Designing a minibinder against Holliday junction resolvase

The binder covers a largely nonpolar helical stretch of Holliday junction resolvase, an enzyme that cuts four-way DNA junctions, together with a neighbouring patch of loops. The starting design has 81 residues and three helices.

Target sequence: MSNPSKAKGTAFESLVVAYLREHHNPATHRNVQMGRLDIGDIDGYYLHALEAKAEKSITLSDYIAQANREAINAGQPFGCAVVKRRMKGAADAYVVRDLATDVRLLNRLREMEFALRGVAPAAWTLIDRQHREAA

Starting binder: MEDENLKELLDAGKEHPKEFDKYKNELESAADELAILDEQDSDEENEKKKKELIRKIFEVKGKIFDFMFVNVFLKKWKEQQ

Co-folded model of the target and the binder:
């Protein structure tokens, strides 16, 4: 007899992997869970241990705690849970982090954006002025 | 730290010059065109052109960001795995 909750979770993980392969990282894959430490369900979500949840009851505090523990185990700076929405595809799933983790992620994005501005830097002065004037 | 990320991006650009230079040139060309429009009198058609050009500039920004993600950040991350 199959475990319906496990089969639903595995199907959801596959949809998330397919989405991430197309839109984020073509090397995304499901983790092989060996040994005593969980490292999350999916590898390839940049800088994250990613846990997939497709349960009937949603318990955000447990999901966050597990994802953050798995990040430590995986050596990743961030953990988050991707949570299935009823009758929705992977792109519409919830992504759940605590605020402190989310702020650290946004600070990382800001660092990447600053590096980008070093490409053709004179152009960005003009673009920034246009944005201020349009506001 | 910001200097190091930029250096790595520019180094990746040297390894993939056709793609990187294309995006850099698209950004510079779009900025030049925007500057020309900015010197003209503002009317409905001019403002439409500016808005579309700004949208195009941010599309090119996205392409440069995707280039940086794949060729700098994701590459480094995979090498550390």
């Amino acid at each position: 007899m199959s475990n319906p909750s496990k089969a639903k979770g595995t199907a959801f993980e596959s949809l998330v992997v397919a989405y991430l392969r197309e839109h984020h990282n073509p090397a995304t894959h499901r983790n092989v869970q060996m040994g005593r430490l969980d490292i999350g369900d999916i590898d390839g979500y940049y800088l994250h241990a990613l846990e997939a949840k497709a349960e009937k009851s949603i318990t955000l505090s447990d999901y966050i705690a597990q994802a953050n523990r798995e990040a430590i185990n995986a050596g990743q700076p961030f953990g988050c849970a991707v949570v299935k929405r009823r009758m929705k595809g992977a792109a519409d799933a919830y992504v759940v982090r605590d605020l402190a983790t989310d702020v650290r992620l946004l600070n990382r994005l800001r660092e990447m954006e600053f590096a980008l501005r070093g490409v053709a830097p004179a152009a960005w002065t003009l673009i920034d002025r246009q944005h201020r004037e349009a506001a | 730290m910001e200097d190091e990320n930029l250096k790595e991006l520019l180094d990746a650009g040297k390894e993939h010059p056709k793609e990187f230079d294309k995006y850099k040139n698209e950004l510079e060309s779009a900025a030049d065109e925007l500057a020309i429009l900015d010197e003209q009198d503002s009317d409905e058609e001019n403002e439409k052109k500016k808005k579309e050009l700004i949208r195009k500039i941010f599309e090119v920004k996205g392409k440069i960001f995707d280039f940086m993600f794949v060729n700098v950040f994701l590459k480094k991350w995979k090498e550390q795995q």

All structures and outcomes here are computed, not measured, with each mutation's effect inferred from a predicted interface. Every trial mutates the binder and is compared with the reference, the best design up to that point. Mutations carry forward only when their variant becomes the reference.

Problem 1. What does E2L do in the binder's opening loop?

Solution. It is predicted to impair binding. E2 has no lasting contact with the target, yet the leucine variant cannot be placed with confidence. The contacts do not explain this loss.

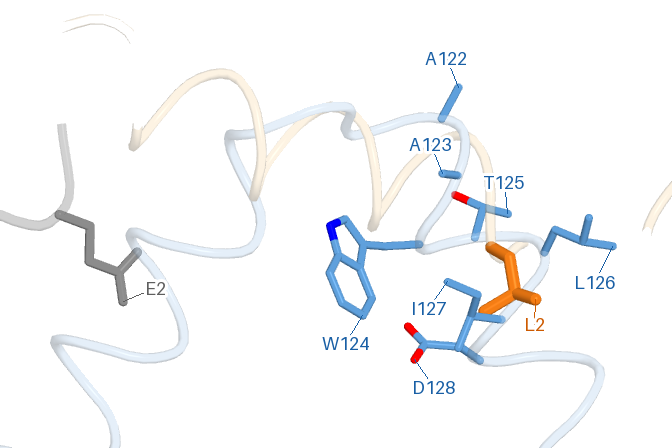
E2L overlaid on the reference pose, with the old side chain gray, the new one orange and target residues A122 to D128 blue. These views use one predicted model apiece and draw its polar contacts as dashes; the text counts only contacts that most of the models share.

Problem 2. How does L6Q fare in helix 1?

Solution. Predicted binding is impaired. L6 lies against target G118, and with glutamine no reliable pose emerges. Glycine leaves the backbone exposed, and a nonpolar side chain may cover it better than an amide.

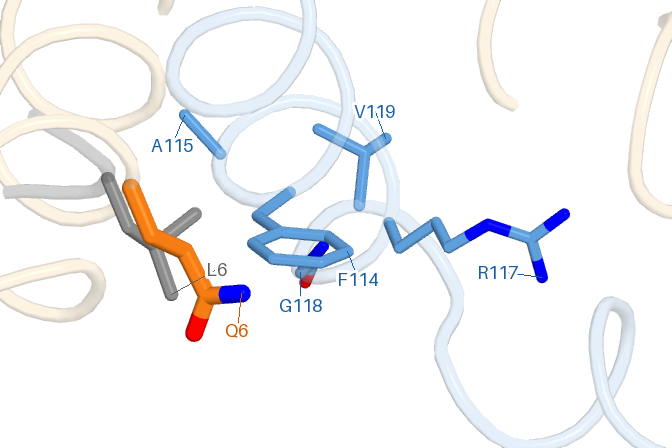
L6Q overlaid on the reference pose, near target A115, G118 and V119.

Problem 3. What follows from K61N in helix 3?

Solution. It is predicted to improve binding and becomes the reference. K61 forms a salt bridge with target E113 and touches target L116 and W124, whereas asparagine keeps only W124. Binder A35, I54 and I57 gain contacts with target L126, I127 and A123 respectively, while some others lapse. The shorter side chain may let the helices settle together differently.

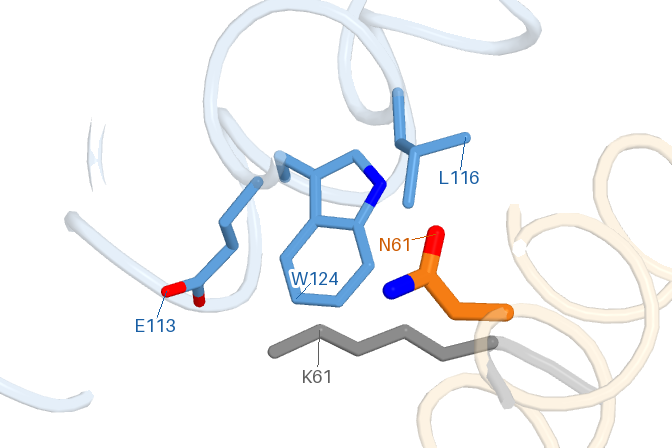
K61N beside target E113, L116 and W124.

Problem 4. What happens with F58Q/F73L, both in helix 3?

Solution. The pair is predicted to impair binding severely. F58 rests on target W124, and F73 on target Y46 and M112. With both rings gone, the binder's placement is uncertain. Lost packing is a plausible cause, but neither mutation is tested alone.

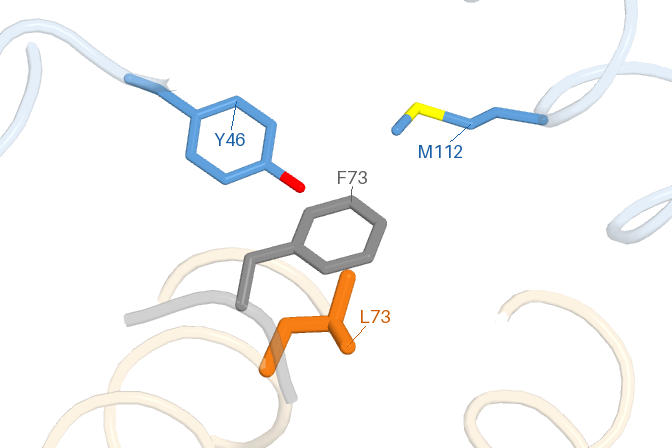
F73L overlaid on the reference pose, near target Y46 and M112.

Problem 5. How does L27E/F65L, in helices 2 and 3, compare?

Solution. Modelled binding is greatly impaired. L27 covers target A120 and F65 meets target L116, but the variant has no dependable pose. A carboxylate beside alanine may be costly, although the smaller side chain at 65 could also matter.

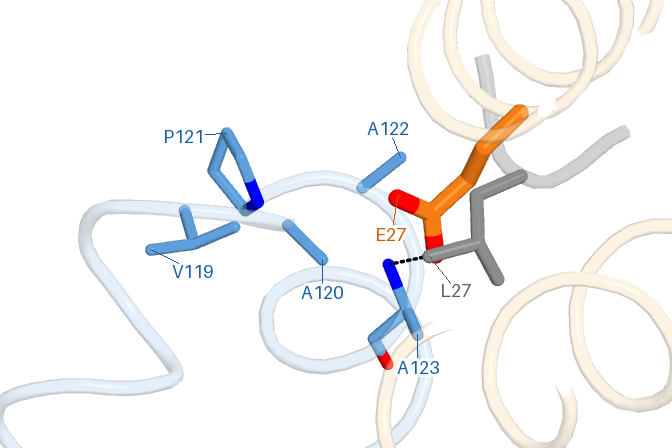
L27E beside target V119 to A123.

Problem 6. What about F65M/F73L in helix 3?

Solution. This pair is predicted to improve binding and gives the new reference. M65 keeps target L116 and adds target M112, perhaps because methionine can bend to reach both. L73 retains the ring's partners, target Y46 and M112, so position 73 need not be aromatic. The credit belongs to the pair.

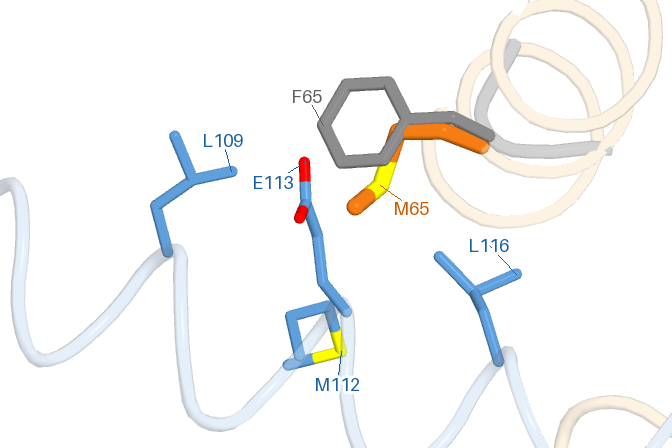
F65M among target L109, M112, E113 and L116.

Problem 7. What does L9G/A31P/F58L do, with a mutation in each helix?

Solution. A large impairment of binding is predicted. L9, A31 and F58 touch target L116, A123 and W124 respectively, and the variant finds no clear position. Glycine and proline both tend to destabilize helices, so the fold may suffer along with the packing.

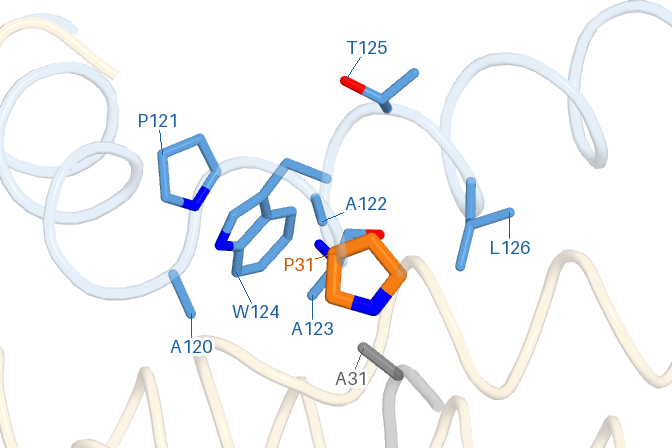
A31P overlaid on the reference pose, near target A120 to L126.

Problem 8. What is the effect of F69D in helix 3?

Solution. It is predicted to impair binding sharply. F69 nestles against target H24 and Y46, while aspartate leaves the complex ill-defined. A small, charged group probably cannot replace a ring among these aromatic neighbours.

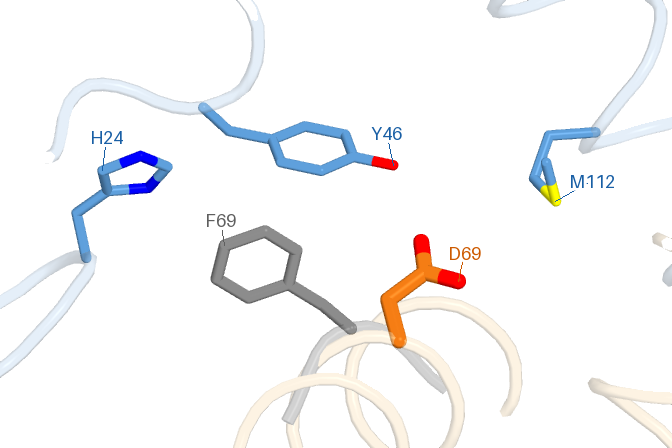
F69D overlaid on the reference pose, near target H24, Y46 and M112.

Problem 9. How does D3E/F20M fare, in the opening loop and helix 2?

Solution. Predicted binding is heavily impaired, with no trustworthy pose. In the reference, D3 touches target A115 and F20 touches target V119. The mutations preserve charge and nonpolar character respectively, which suggests that shape matters at one or both sites.

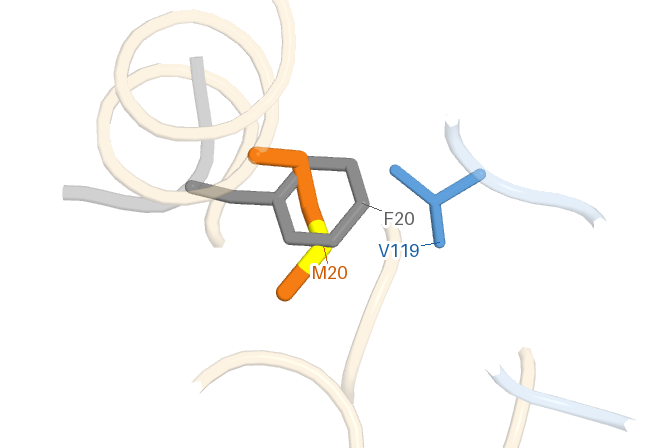
F20M overlaid on the reference pose, near target V119.

Problem 10. What comes of L34I/D38E in helix 2?

Solution. These mutations are predicted to impair binding greatly. L34 leans on target L126. D38 forms a salt bridge with target R129 and a hydrogen bond with target Q130, close to the target's acidic E133. The variant cannot be placed reliably. Isoleucine's branching or glutamate's longer reach may upset this arrangement.

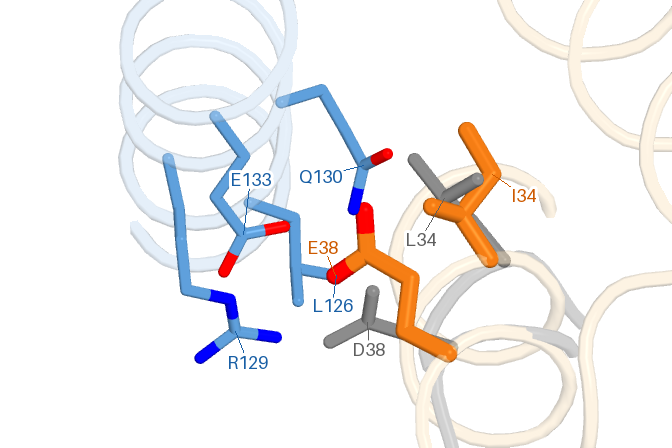
L34I/D38E overlaid on the reference pose, near target L126, R129, Q130 and E133.

Problem 11. What about L27Y/K78R, in helices 2 and 3?

Solution. Binding is predicted to be strongly impaired. L27 sits on target A120, K78 only grazes target A27, and the variant's pose is uncertain. As with L27E, position 27 may prefer a moderately sized nonpolar side chain, though neither trial isolates it.

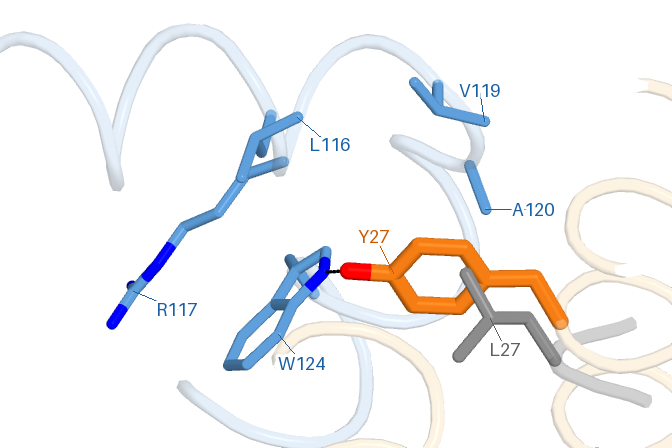
L27Y beside target L116, V119, A120 and W124.

Problem 12. What does I57F do in helix 3?

Solution. It is predicted to improve binding and joins the reference. Phenylalanine meets the same target residues as isoleucine, A123, W124 and I127, and probably fills that nonpolar patch more fully. Elsewhere, binder K24 gains a hydrogen bond to the backbone of target V119, binder L34 and F58 reach target Q130 and H131, and binder I54 loses target I127.

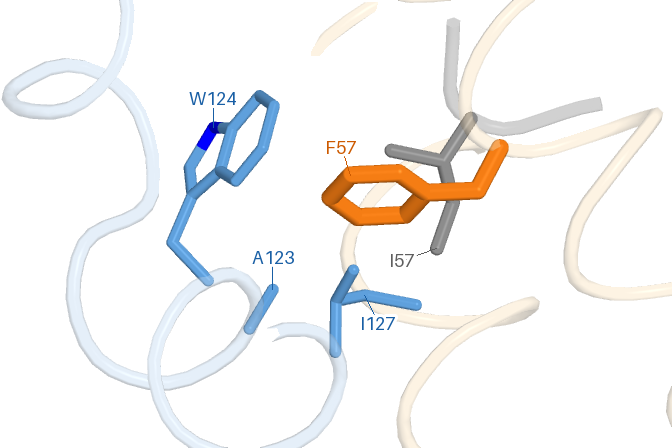
I57F beside target A123, W124 and I127.

Problem 13. How does F57I/W77K in helix 3 compare?

Solution. Modelled binding is severely impaired, and no convincing pose remains. F57I undoes the previous gain. W77K removes a ring that spans target G44, Y45, Y46, L47 and Q76 and hydrogen-bonds to Q76. A slender, charged lysine is unlikely to cover that surface.

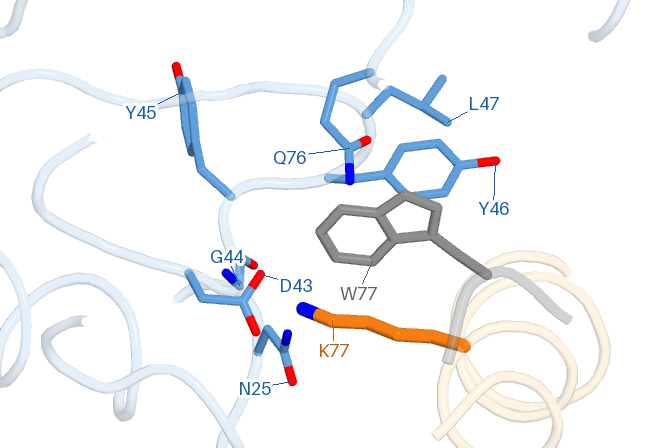
W77K overlaid on the reference pose, near target D43 to L47 and Q76.

Problem 14. What happens with W77Y alone?

Solution. It is predicted to impair binding greatly. Tyrosine makes a hydrogen bond to target D43 but loses tryptophan's broad packing and its bond to target Q76. The site seems to need the larger indole, and aromatic character alone is not enough.

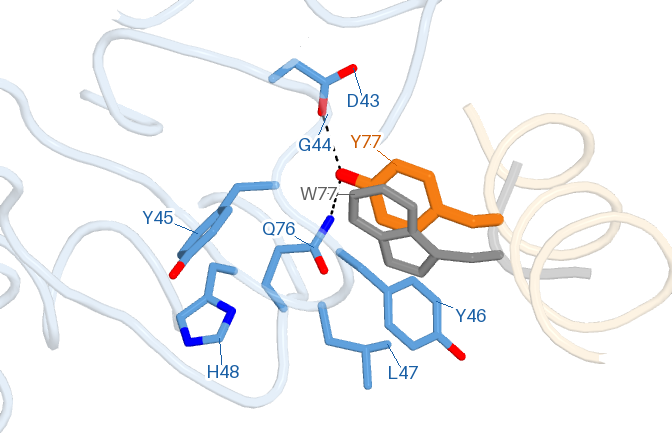
W77Y beside target D43 to H48 and Q76.

Problem 15. What follows from F58Q/V60T/M65R in helix 3?

Solution. Together they are predicted to improve binding, and all enter the reference. R65 keeps the contact with target L116 and adds a salt bridge to target E113. Q58 only brushes target W124, I127 and H131, where F58 was packed, and position 60 has no steady contact before or after. The salt bridge is a plausible source of the gain, but it is not isolated. F58Q and F73L, unfavorable together in trial 4, now coexist, so their surroundings appear to matter.

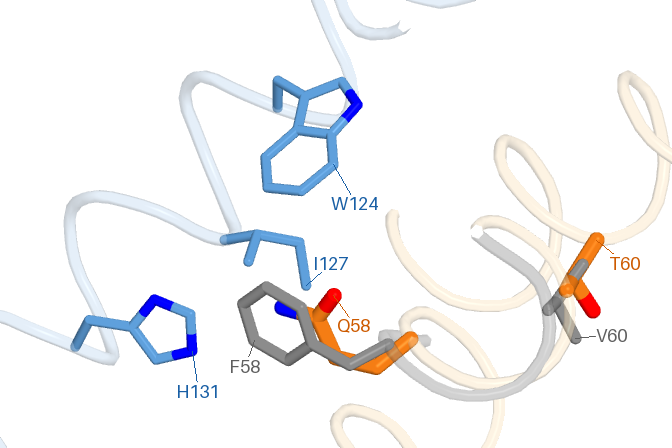
F58Q/V60T with target W124, I127 and H131.

Problem 16. How does L73Y fare in helix 3?

Solution. The prediction is impaired binding. Tyrosine still touches target Y46 and M112, but binder W77 trades target Y45 for A27, H29 and D43, and binder N5 and L6 lose target M112 and A115. Since phenylalanine also occupied this site earlier, the added hydroxyl may be what displaces the neighbours.

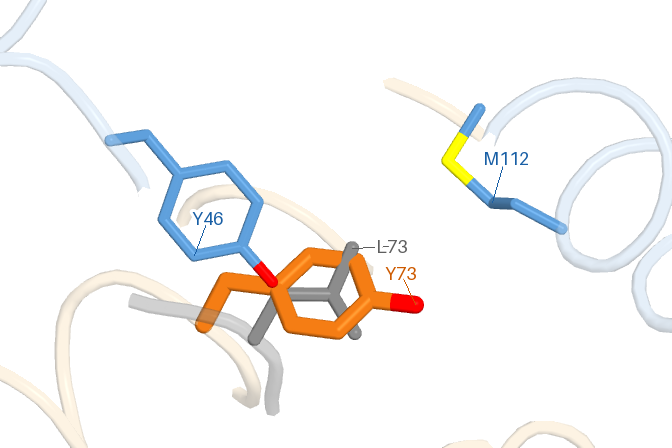
L73Y beside target Y46 and M112.

Problem 17. What does L6A/K24N/L74A do, across the three helices?

Solution. It is predicted to impair binding markedly, leaving the pose unresolved. L6 covers target A115 and G118, K24 lies along target V119, and L74 meets target N25. Shortening all three probably strips away packing, though their shares cannot be separated.

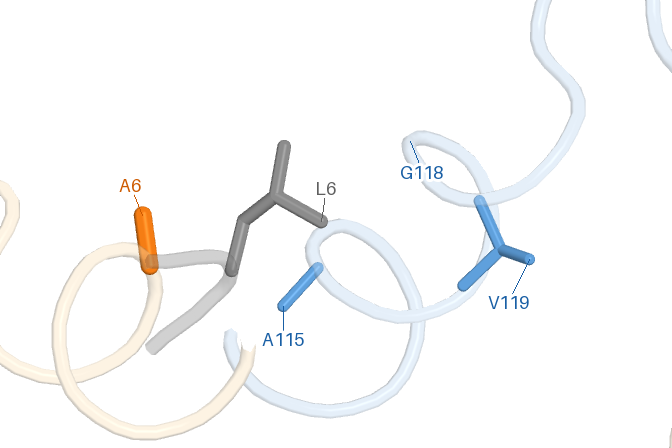
L6A overlaid on the reference pose, near target A115, G118 and V119.

The best design overall comes from trial 15 and is predicted to bind far better than the start. It carries I57F/F58Q/V60T/K61N/F65R/F73L.

Final binder: MEDENLKELLDAGKEHPKEFDKYKNELESAADELAILDEQDSDEENEKKKKELIRKFQETNGKIRDFMFVNVLLKKWKEQQ

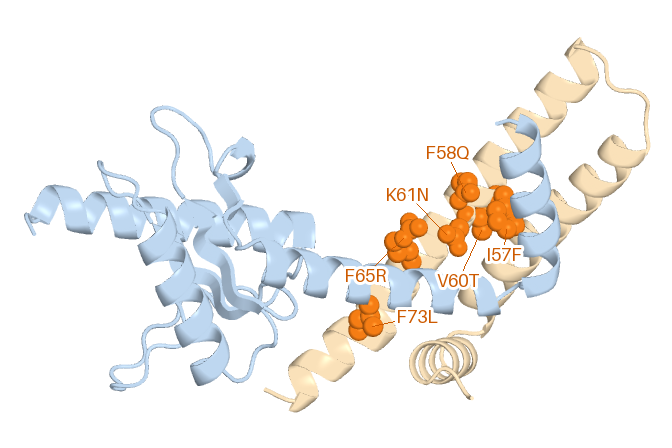
The final complex, with the target pale blue, the binder pale orange and side chains that differ from the start as orange spheres.

On the target's helical stretch, the predictions favor nonpolar cover: binder L6, L9, F20 and L27 over target A115 to A120, a small A31 against target A123, and F57 on target A123, W124 and I127. They prefer asparagine to lysine at binder position 61. Polar contacts border this patch, with binder R65 paired with target E113 and binder D38 bonded to target Q130, although neither is tested alone.

Around target Y46, the predictions favor binder F69, a leucine over tyrosine at 73, and the broad indole of W77. They argue against polar replacements at 6 and 69 and a smaller ring at 77. With less certainty, because the mutations come in groups, they also disfavor glycine or proline within the helices and trimming several packing side chains at once.